The site on odorant binding protein C13 from Tribolium posed a problem of mixed chemistry. Its largely helical surface offered aromatic and aliphatic side chains, which favor being covered, alongside lysines and acidic residues, which need water or a polar partner. A binder had to accommodate both.

Target sequence: MKIVLICVLIGLVVAKQQKQDTLDEEKEKMKKWTQECIQESGVTSEILQQLRNQKRVEDPKLKEYTFCTFKKNGFMNEDGKLQYDVIKSTLMKVSGSEEEANKVVKDCVVEKSTPQDTAFETVDCWYRYKKN

The starting design was a 94-residue minibinder with a phenylalanine-rich opening loop followed by helices.

Starting sequence: DDFFFNMFFSYFGYLIMLYYELLEQAKNADNEESLEDVIESFEALSEALLEEIEEEDGDDGILEQLIELYNATQEALEKARRKLRRIRRRERRR

Co-folded model of the target and the binder:
């Protein structure tokens, strides 16, 4: 009885640790992407703080940073072309609705003259977008 | 639900997406094994959110959004635990 209980408790701890390890791996991946994109763009921490605070800042380094992150997460390919199916799939996970995802894509995911401008304006729109 | 729009390039964004995915899994779970798995995932998400809340020392809106997601996660976790207890009671009466 005590041995079986100990084995059950160990099994529960291992399963819980595996889920936490997955989250830790994702956190480290996101940190690595952020570091790489900061180095590639030269964007400053002050400007990134303003983006997190939903403040519109037009800075070429911020646009380059945003383009870099879009390539990392698959929203754009290496040629700077929008990957609408990836973007829509991600939005559907959050909204649970194809109609909502299509609306956000239509309103916010609009091709501009450069990939950098496209990525920047898309993020700016997402920060300001409110669910109806 | 304003945290929906901050999700796309950060670990916080990943946690938001996980929350919504887990909500769907909890809705569809109809047996002990699947519901236990979802509960374990909500527990891991809760702990990850507490870590982010403790690490956040800014006075921007991120902390408020983290707390909102944590509270939503706690509500979802409690719902899933009640559902699991109901399923376990049903199986015991057989």

Nothing here was tested at the bench; all structures and changes in binding came from computation. Each round applied a few substitutions to the running best, and they were carried forward only if the prediction improved.

## Round 1: Ile16 and Tyr20

With valine in place of Ile16 and histidine in place of Tyr20, predicted affinity held level. Both sat in the binder's first helix. Histidine still rested against target Val94, as tyrosine had, and added a hydrogen bond to its backbone, while the new valine only grazed that residue. One flat ring could apparently stand in for another.

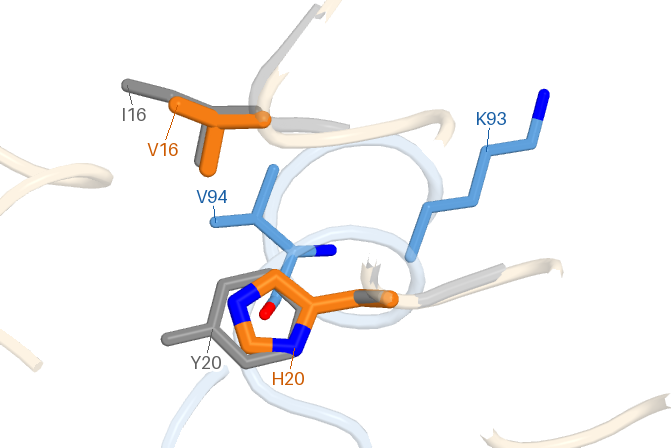
Histidine at 20 and valine at 16 near target Lys93 and Val94, with old side chains gray, new ones orange and target residues blue. Each close-up shows one of several predicted models, with close polar atoms joined by dashes; the text follows the consensus of the predictions, so the two can differ.

## Round 2: Met7, Glu40 and Glu47

Leucine in place of Met7, leucine in place of Glu40 and aspartate in place of Glu47 were together predicted to bind better, and became the running best. Position 7, in the opening loop, let go of target Val94. In the second helix, Leu40 only brushed target Ala15, Lys16 and Lys19, where glutamate had lain against Lys19, and Asp47 kept the salt bridge to Lys16. Binder Ile62 gained contact with target Arg52. These shifts did not clearly explain the gain.

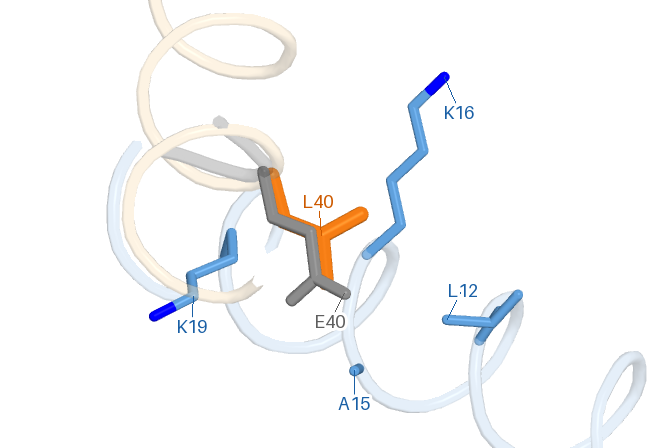
Leucine in place of Glu40, beside target Ala15, Lys16 and Lys19.

## Round 3: Tyr20 and Glu55

Predicted affinity fell with proline in place of Tyr20 and glutamine in place of Glu55. Tyrosine had covered target Lys93 and Val94, but proline, which also tends to disrupt helices, hardly reached Lys93. In the second helix, neutral glutamine gave up the salt bridge to target Lys27. Either loss could have been responsible.

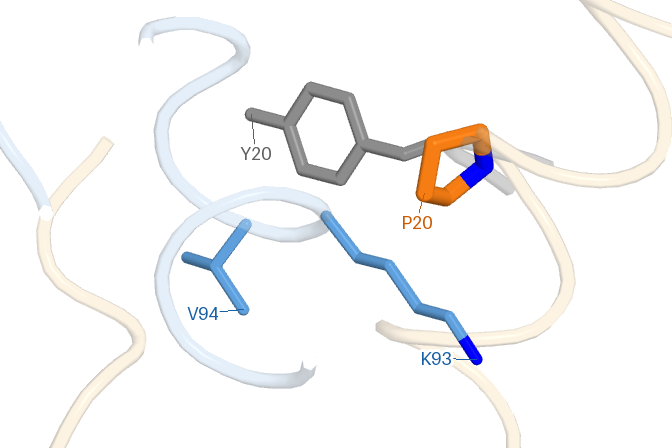
Proline in place of Tyr20, with target Lys93 and Val94.

## Round 4: Leu18 and Ala44

Valine in place of Leu18 and threonine in place of Ala44 left predicted binding essentially unchanged. In the first helix, valine skimmed target Leu23 just as leucine had. In the second, threonine kept alanine's contact with target Lys19 and also reached Gln20, suggesting room for a slightly larger side chain but little reward.

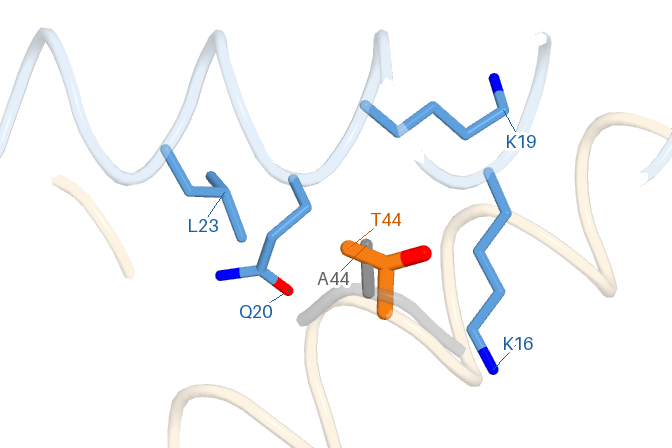
Threonine in place of Ala44, near target Lys19 and Gln20.

## Round 5: Leu15 and Asp37

Threonine in place of Leu15 and asparagine in place of Asp37 made predicted binding much weaker, and no reliable bound arrangement emerged. Asp37, in the second helix, had formed a salt bridge with target Lys19, which an amide cannot do. Leu15, in the first, had only marginal contact with target Leu23, though it may have supported the binder's fold.

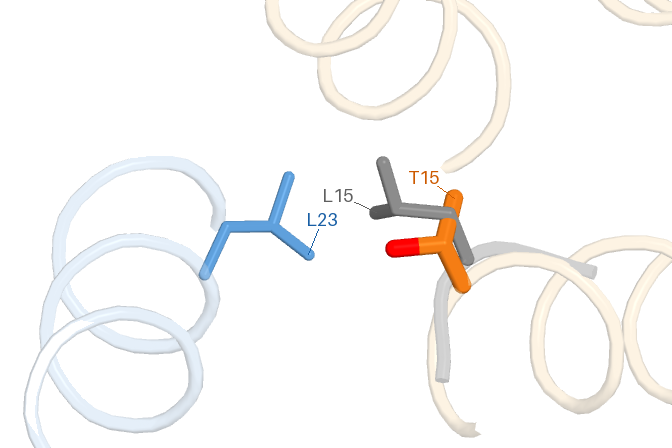
Threonine in place of Leu15 near target Leu23, with the variant overlaid on the earlier design's pose.

## Round 6: Leu18 and Leu45

The predicted effect of glutamate in place of both Leu18 and Leu45 was strongly negative. The leucines, from the first and second helices, had each lightly touched target Leu23, and the variant could not be placed with confidence. Since valine had been tolerated at 18, a plausible cause was the introduction of charge into a greasy neighborhood.

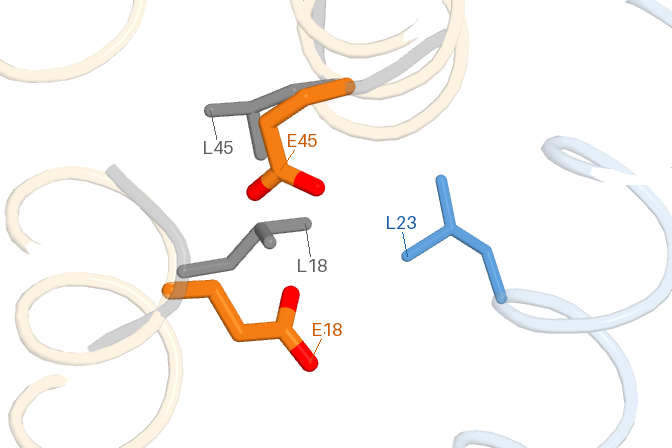
Glutamates at 18 and 45 near target Leu23, superimposed on the earlier design's pose.

## Round 7: Asn6 and Tyr11

Valine in place of Asn6, with alanine in place of Tyr11, was expected to hurt. From the first helix, Tyr11 had spread across target Glu26, Lys27 and Met30, whereas alanine met only Lys31. Loop position 6 lost a faint contact with target Tyr127. The missing ring seemed the likelier cause, since it could cover both methionine and the carbon stems of charged residues.

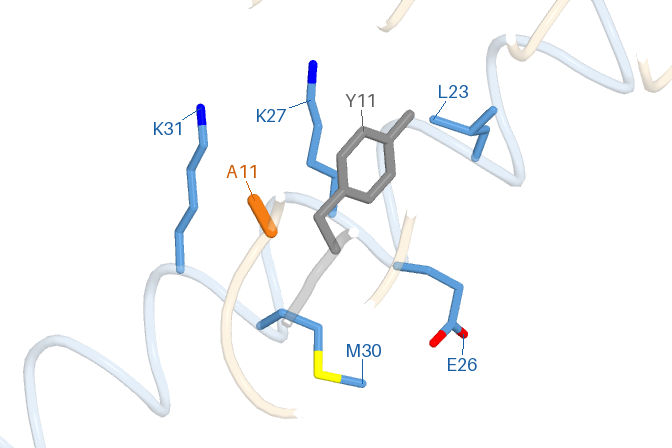
Alanine in place of Tyr11, with target Glu26, Lys27, Met30 and Lys31.

## Round 8: Asp37, Ala48 and Glu55

Predicted affinity fell sharply with tyrosine in place of Asp37, isoleucine in place of Ala48 and glutamine in place of Glu55. The complex became too uncertain to read. These second-helix substitutions removed acids that had paired with target Lys19 and Lys27, and added bulk where alanine had just reached Leu23. Lost charge pairing, crowding or both may have mattered.

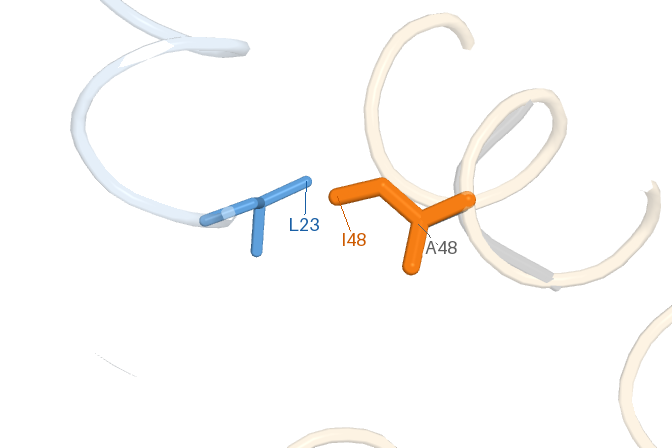
Isoleucine in place of Ala48 near target Leu23, laid over the earlier design's pose.

## Round 9: Phe8, Glu56 and Gln65

Tyrosine in place of Phe8, aspartate in place of Glu56 and asparagine in place of Gln65 made little difference to predicted affinity. Phe8 had nestled among target Phe75, Thr90, Leu91, Val94 and Trp126. Tyrosine moved to Leu51, Tyr65, Thr66 and Val123 and hydrogen-bonded to Thr69, suggesting an adaptable loop. The shorter Asp56, in a later loop, lost the salt bridge to target Arg52, and third-helix Asn65 lost a slight contact with target Gln54.

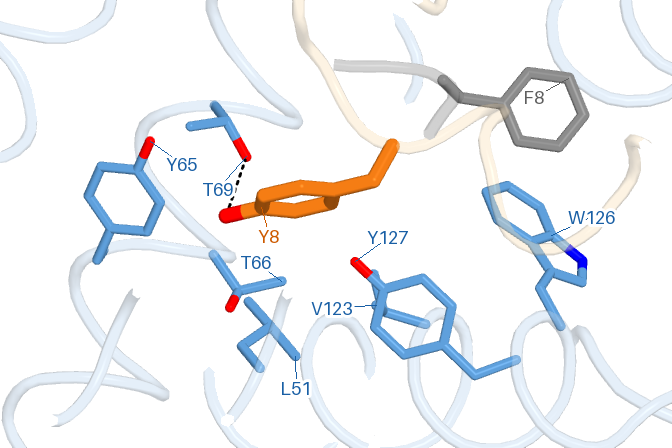
Tyrosine in place of Phe8, among target Leu51, Tyr65, Thr66, Thr69 and Val123.

## Round 10: Phe8 and Met17

With proline in place of Phe8 and alanine in place of Met17, predicted affinity rose, giving a new running best. Of phenylalanine's partners, proline kept only target Trp126. In the first helix, alanine settled against target Lys93, where methionine had skimmed Thr90 and Val94. Binder Leu7, Ile16 and Tyr20 gained contacts with target Tyr127, Val94 and Ser95, respectively. Proline may have stiffened the loop while alanine allowed a closer approach, but neither was tested alone.

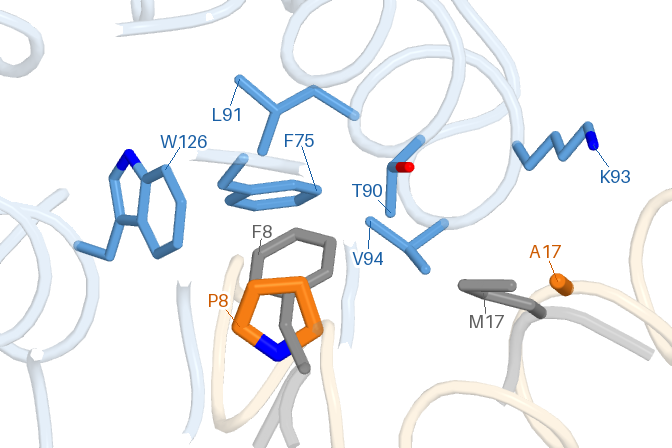
Proline at 8 and alanine at 17, with target Phe75, Lys93, Val94 and Trp126.

## Round 11: Phe5 and Leu45

Methionine in place of Phe5 and valine in place of Leu45 were predicted to bind far worse, leaving no dependable model of the complex. Loop residue Phe5 had lain against target Leu91, Ser95, Glu100 and Val104, a patch that flexible methionine might fill less well. Leu45 had scarcely met target Leu23, but valine is less suited to a helix and could have unsettled the binder.

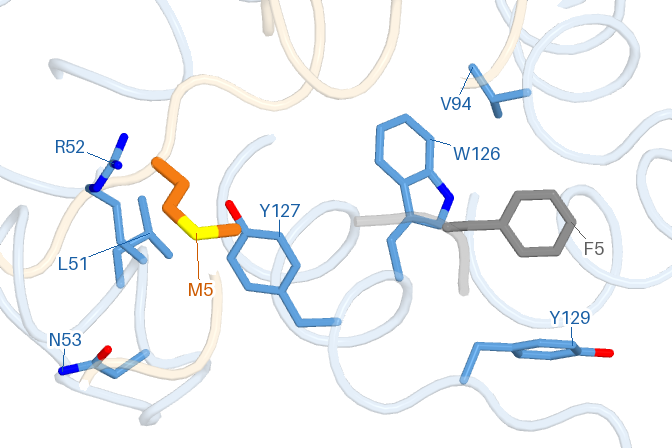
Methionine in place of Phe5, overlaid on the earlier design's pose, with target Val94, Trp126, Tyr127 and Tyr129.

## Round 12: Phe5, Asn6 and Asp59

The predicted effect was neutral for tryptophan in place of Phe5, phenylalanine in place of Asn6 and serine in place of Asp59, all in loops. Tryptophan kept target Leu91 and traded the other partners for Val94, Trp126 and Lys130, so another aromatic seemed acceptable. Phe6 touched target Tyr127 more lightly than asparagine had, and position 59 stayed peripheral, near target Asn53.

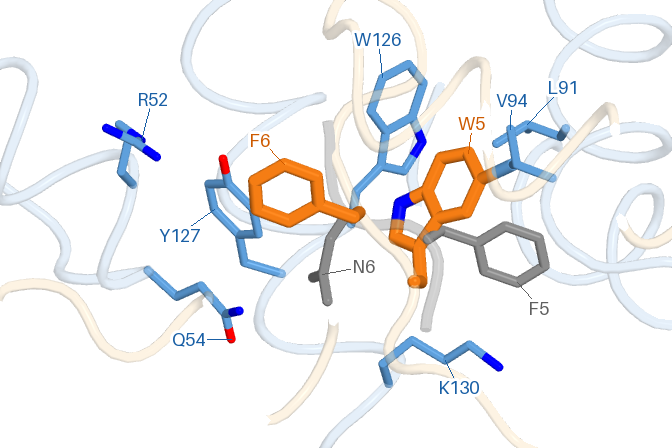
Tryptophan at 5 and phenylalanine at 6, with target Leu91, Val94, Trp126 and Tyr127.

## Round 13: Tyr11, Tyr14 and Tyr20

Glutamine in place of Tyr11, lysine in place of Tyr14 and glutamine in place of Tyr20 greatly weakened predicted binding. The binder shifted on the target. Gln11 kept target Lys27 but lost Met30, and Lys14 left Leu23 and Glu26 for Met30. Gln20 exchanged packing along target Val94, Ser95 and Gly96 for a hydrogen bond to the Val94 backbone. Histidine had made that bond too, while also packing, which suggested that the first helix relied on its rings.

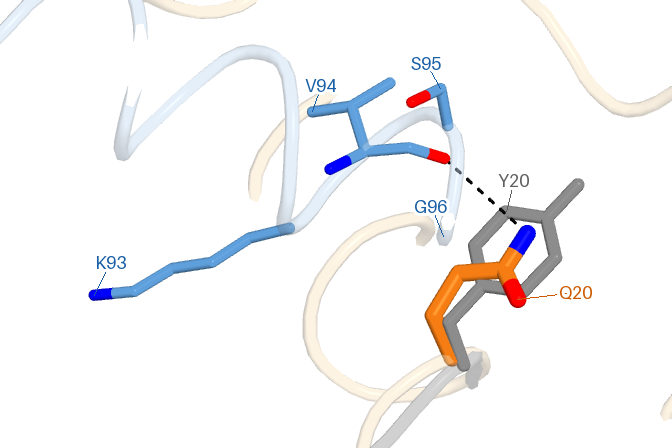
Glutamine in place of Tyr20, beside target Val94, Ser95 and Gly96.

## Round 14: Asn6 and Glu56

Predicted affinity stayed about the same with tryptophan in place of Asn6 and tyrosine in place of Glu56. Tryptophan added target Trp126 to the existing Tyr127 contact, while binder Phe9 lost target Phe75. Tyr56 had no stable partner, so the salt bridge to target Arg52 again looked dispensable.

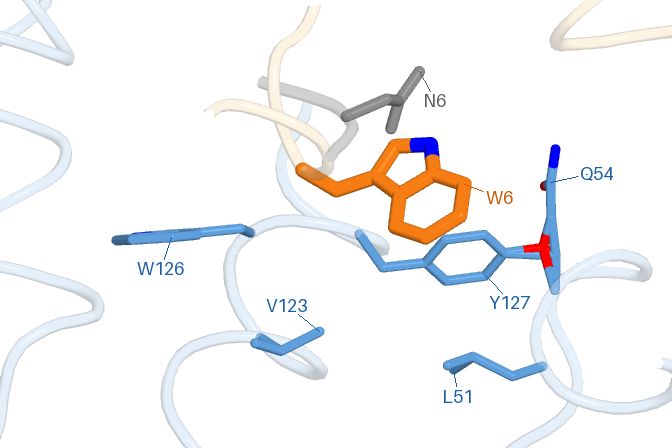
Tryptophan in place of Asn6, near target Trp126 and Tyr127.

## Round 15: Pro8 and Tyr20

Alanine in place of Pro8 and aspartate in place of Tyr20 were expected to hurt badly. Ala8 left target Trp126 and only brushed Asn73. Asp20, short and charged, made glancing contact with target Lys93 and Val94 where tyrosine had lain along Val94 through Gly96. The binder moved, and its Leu7, Ile16 and Ala17 lost contacts too. Either missing ring could have loosened the fit.

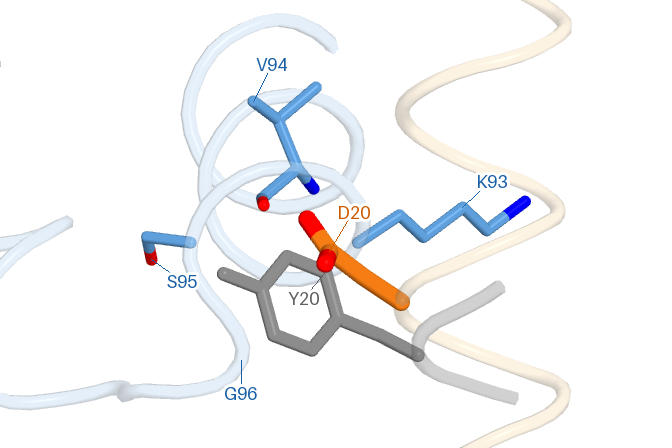
Aspartate in place of Tyr20, with target Lys93, Val94, Ser95 and Gly96.

## Round 16: Phe3 and Phe4

Tyrosine in place of Phe3 and proline in place of Phe4 had no appreciable predicted effect. Position 3 went from no lasting contact to grazing target Gln54 and Tyr127, while position 4 lost a light touch on target Lys131. This end of the loop appeared to contribute little.

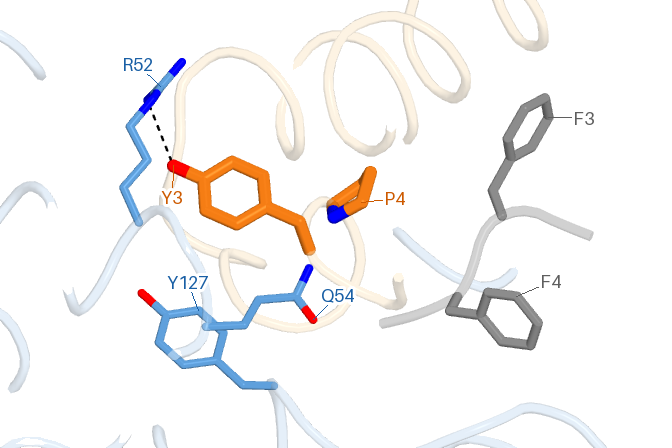
Tyrosine at 3 and proline at 4 near target Arg52, Gln54 and Tyr127, with the old binder laid onto the new pose.

## Round 17: Ala17 and Glu56

With tryptophan in place of both Ala17 and Glu56, predicted affinity fell steeply. Trp17 still met target Lys93, and Trp56 leaned on target Arg52 without the salt bridge. However, the binder was displaced, its Leu7 and Phe9 losing target Tyr127 and Trp126. Since losing that bridge had been tolerated before, excess bulk at 17 was the likelier cause.

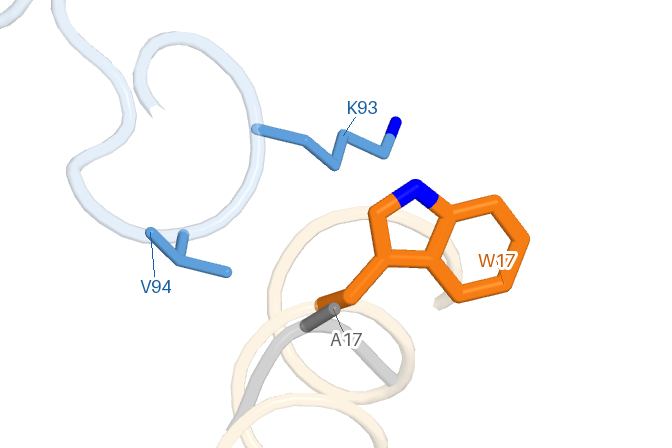
Tryptophan in place of Ala17, beside target Lys93 and Val94.

## Round 18: Phe5, Leu40 and Ile62

Leucine in place of Phe5, glycine in place of Leu40 and alanine in place of Ile62 had a negative predicted effect. Leu5 abandoned the patch around target Leu91 and Val104 for Trp126. Glycine, a poor helix former, kept little contact with target Lys19, and third-helix Ala62 no longer reached target Arg52. All three lost packing, so the cost may have been shared.

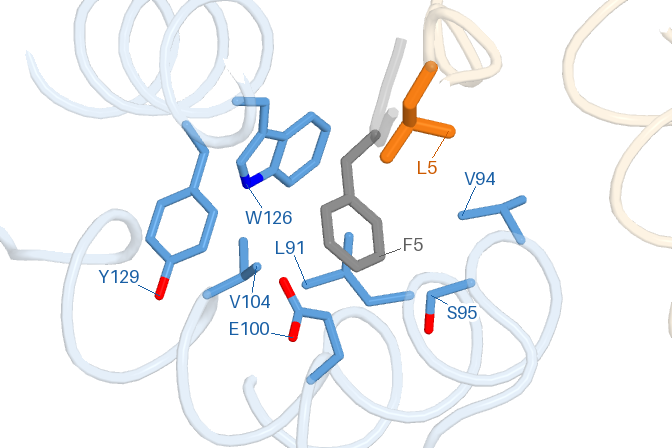
Leucine in place of Phe5, with target Leu91, Val104 and Trp126.

## What the target wants

The best design came from round 10 and was predicted to bind far better than the start. It carried Leu7, Leu40 and Asp47 from round 2, plus Pro8 and Ala17.

Final sequence: DDFFFNLPFSYFGYLIALYYELLEQAKNADNEESLEDVILSFEALSDALLEEIEEEDGDDGILEQLIELYNATQEALEKARRKLRRIRRRERRR

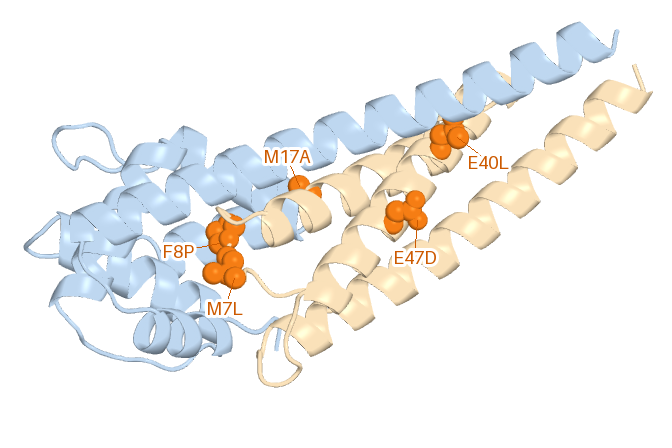
The final complex, with the target pale blue, the binder pale orange and side chains that differ from the start as orange spheres.

Because substitutions came in groups, preferences at single positions remain inferences. In the opening loop, the predictions favored an aromatic at 5 against target Leu91 and Val104, and proline at 8 against Trp126. Binder Phe9, never varied, sat among target Phe70, Phe75, Val123 and Trp126. In the first helix, they favored tyrosines at 11 and 14 over the target's Leu23 to Met30 stretch, a small residue at 17 against Lys93, and tyrosine or histidine at 20 against Val94. In the second, they favored keeping acids at 37, 47 and 55, opposite target Lys19, Lys16 and Lys27.

Positions 3, 4, 6 and 56 looked more forgiving. The predictions argued against stripping the aromatic rings at 5, 11, 14 and 20, neutralizing the acids at 37 and 55, crowding 17 or 48, and putting polar or charged groups in place of the leucines at 15, 18 and 45.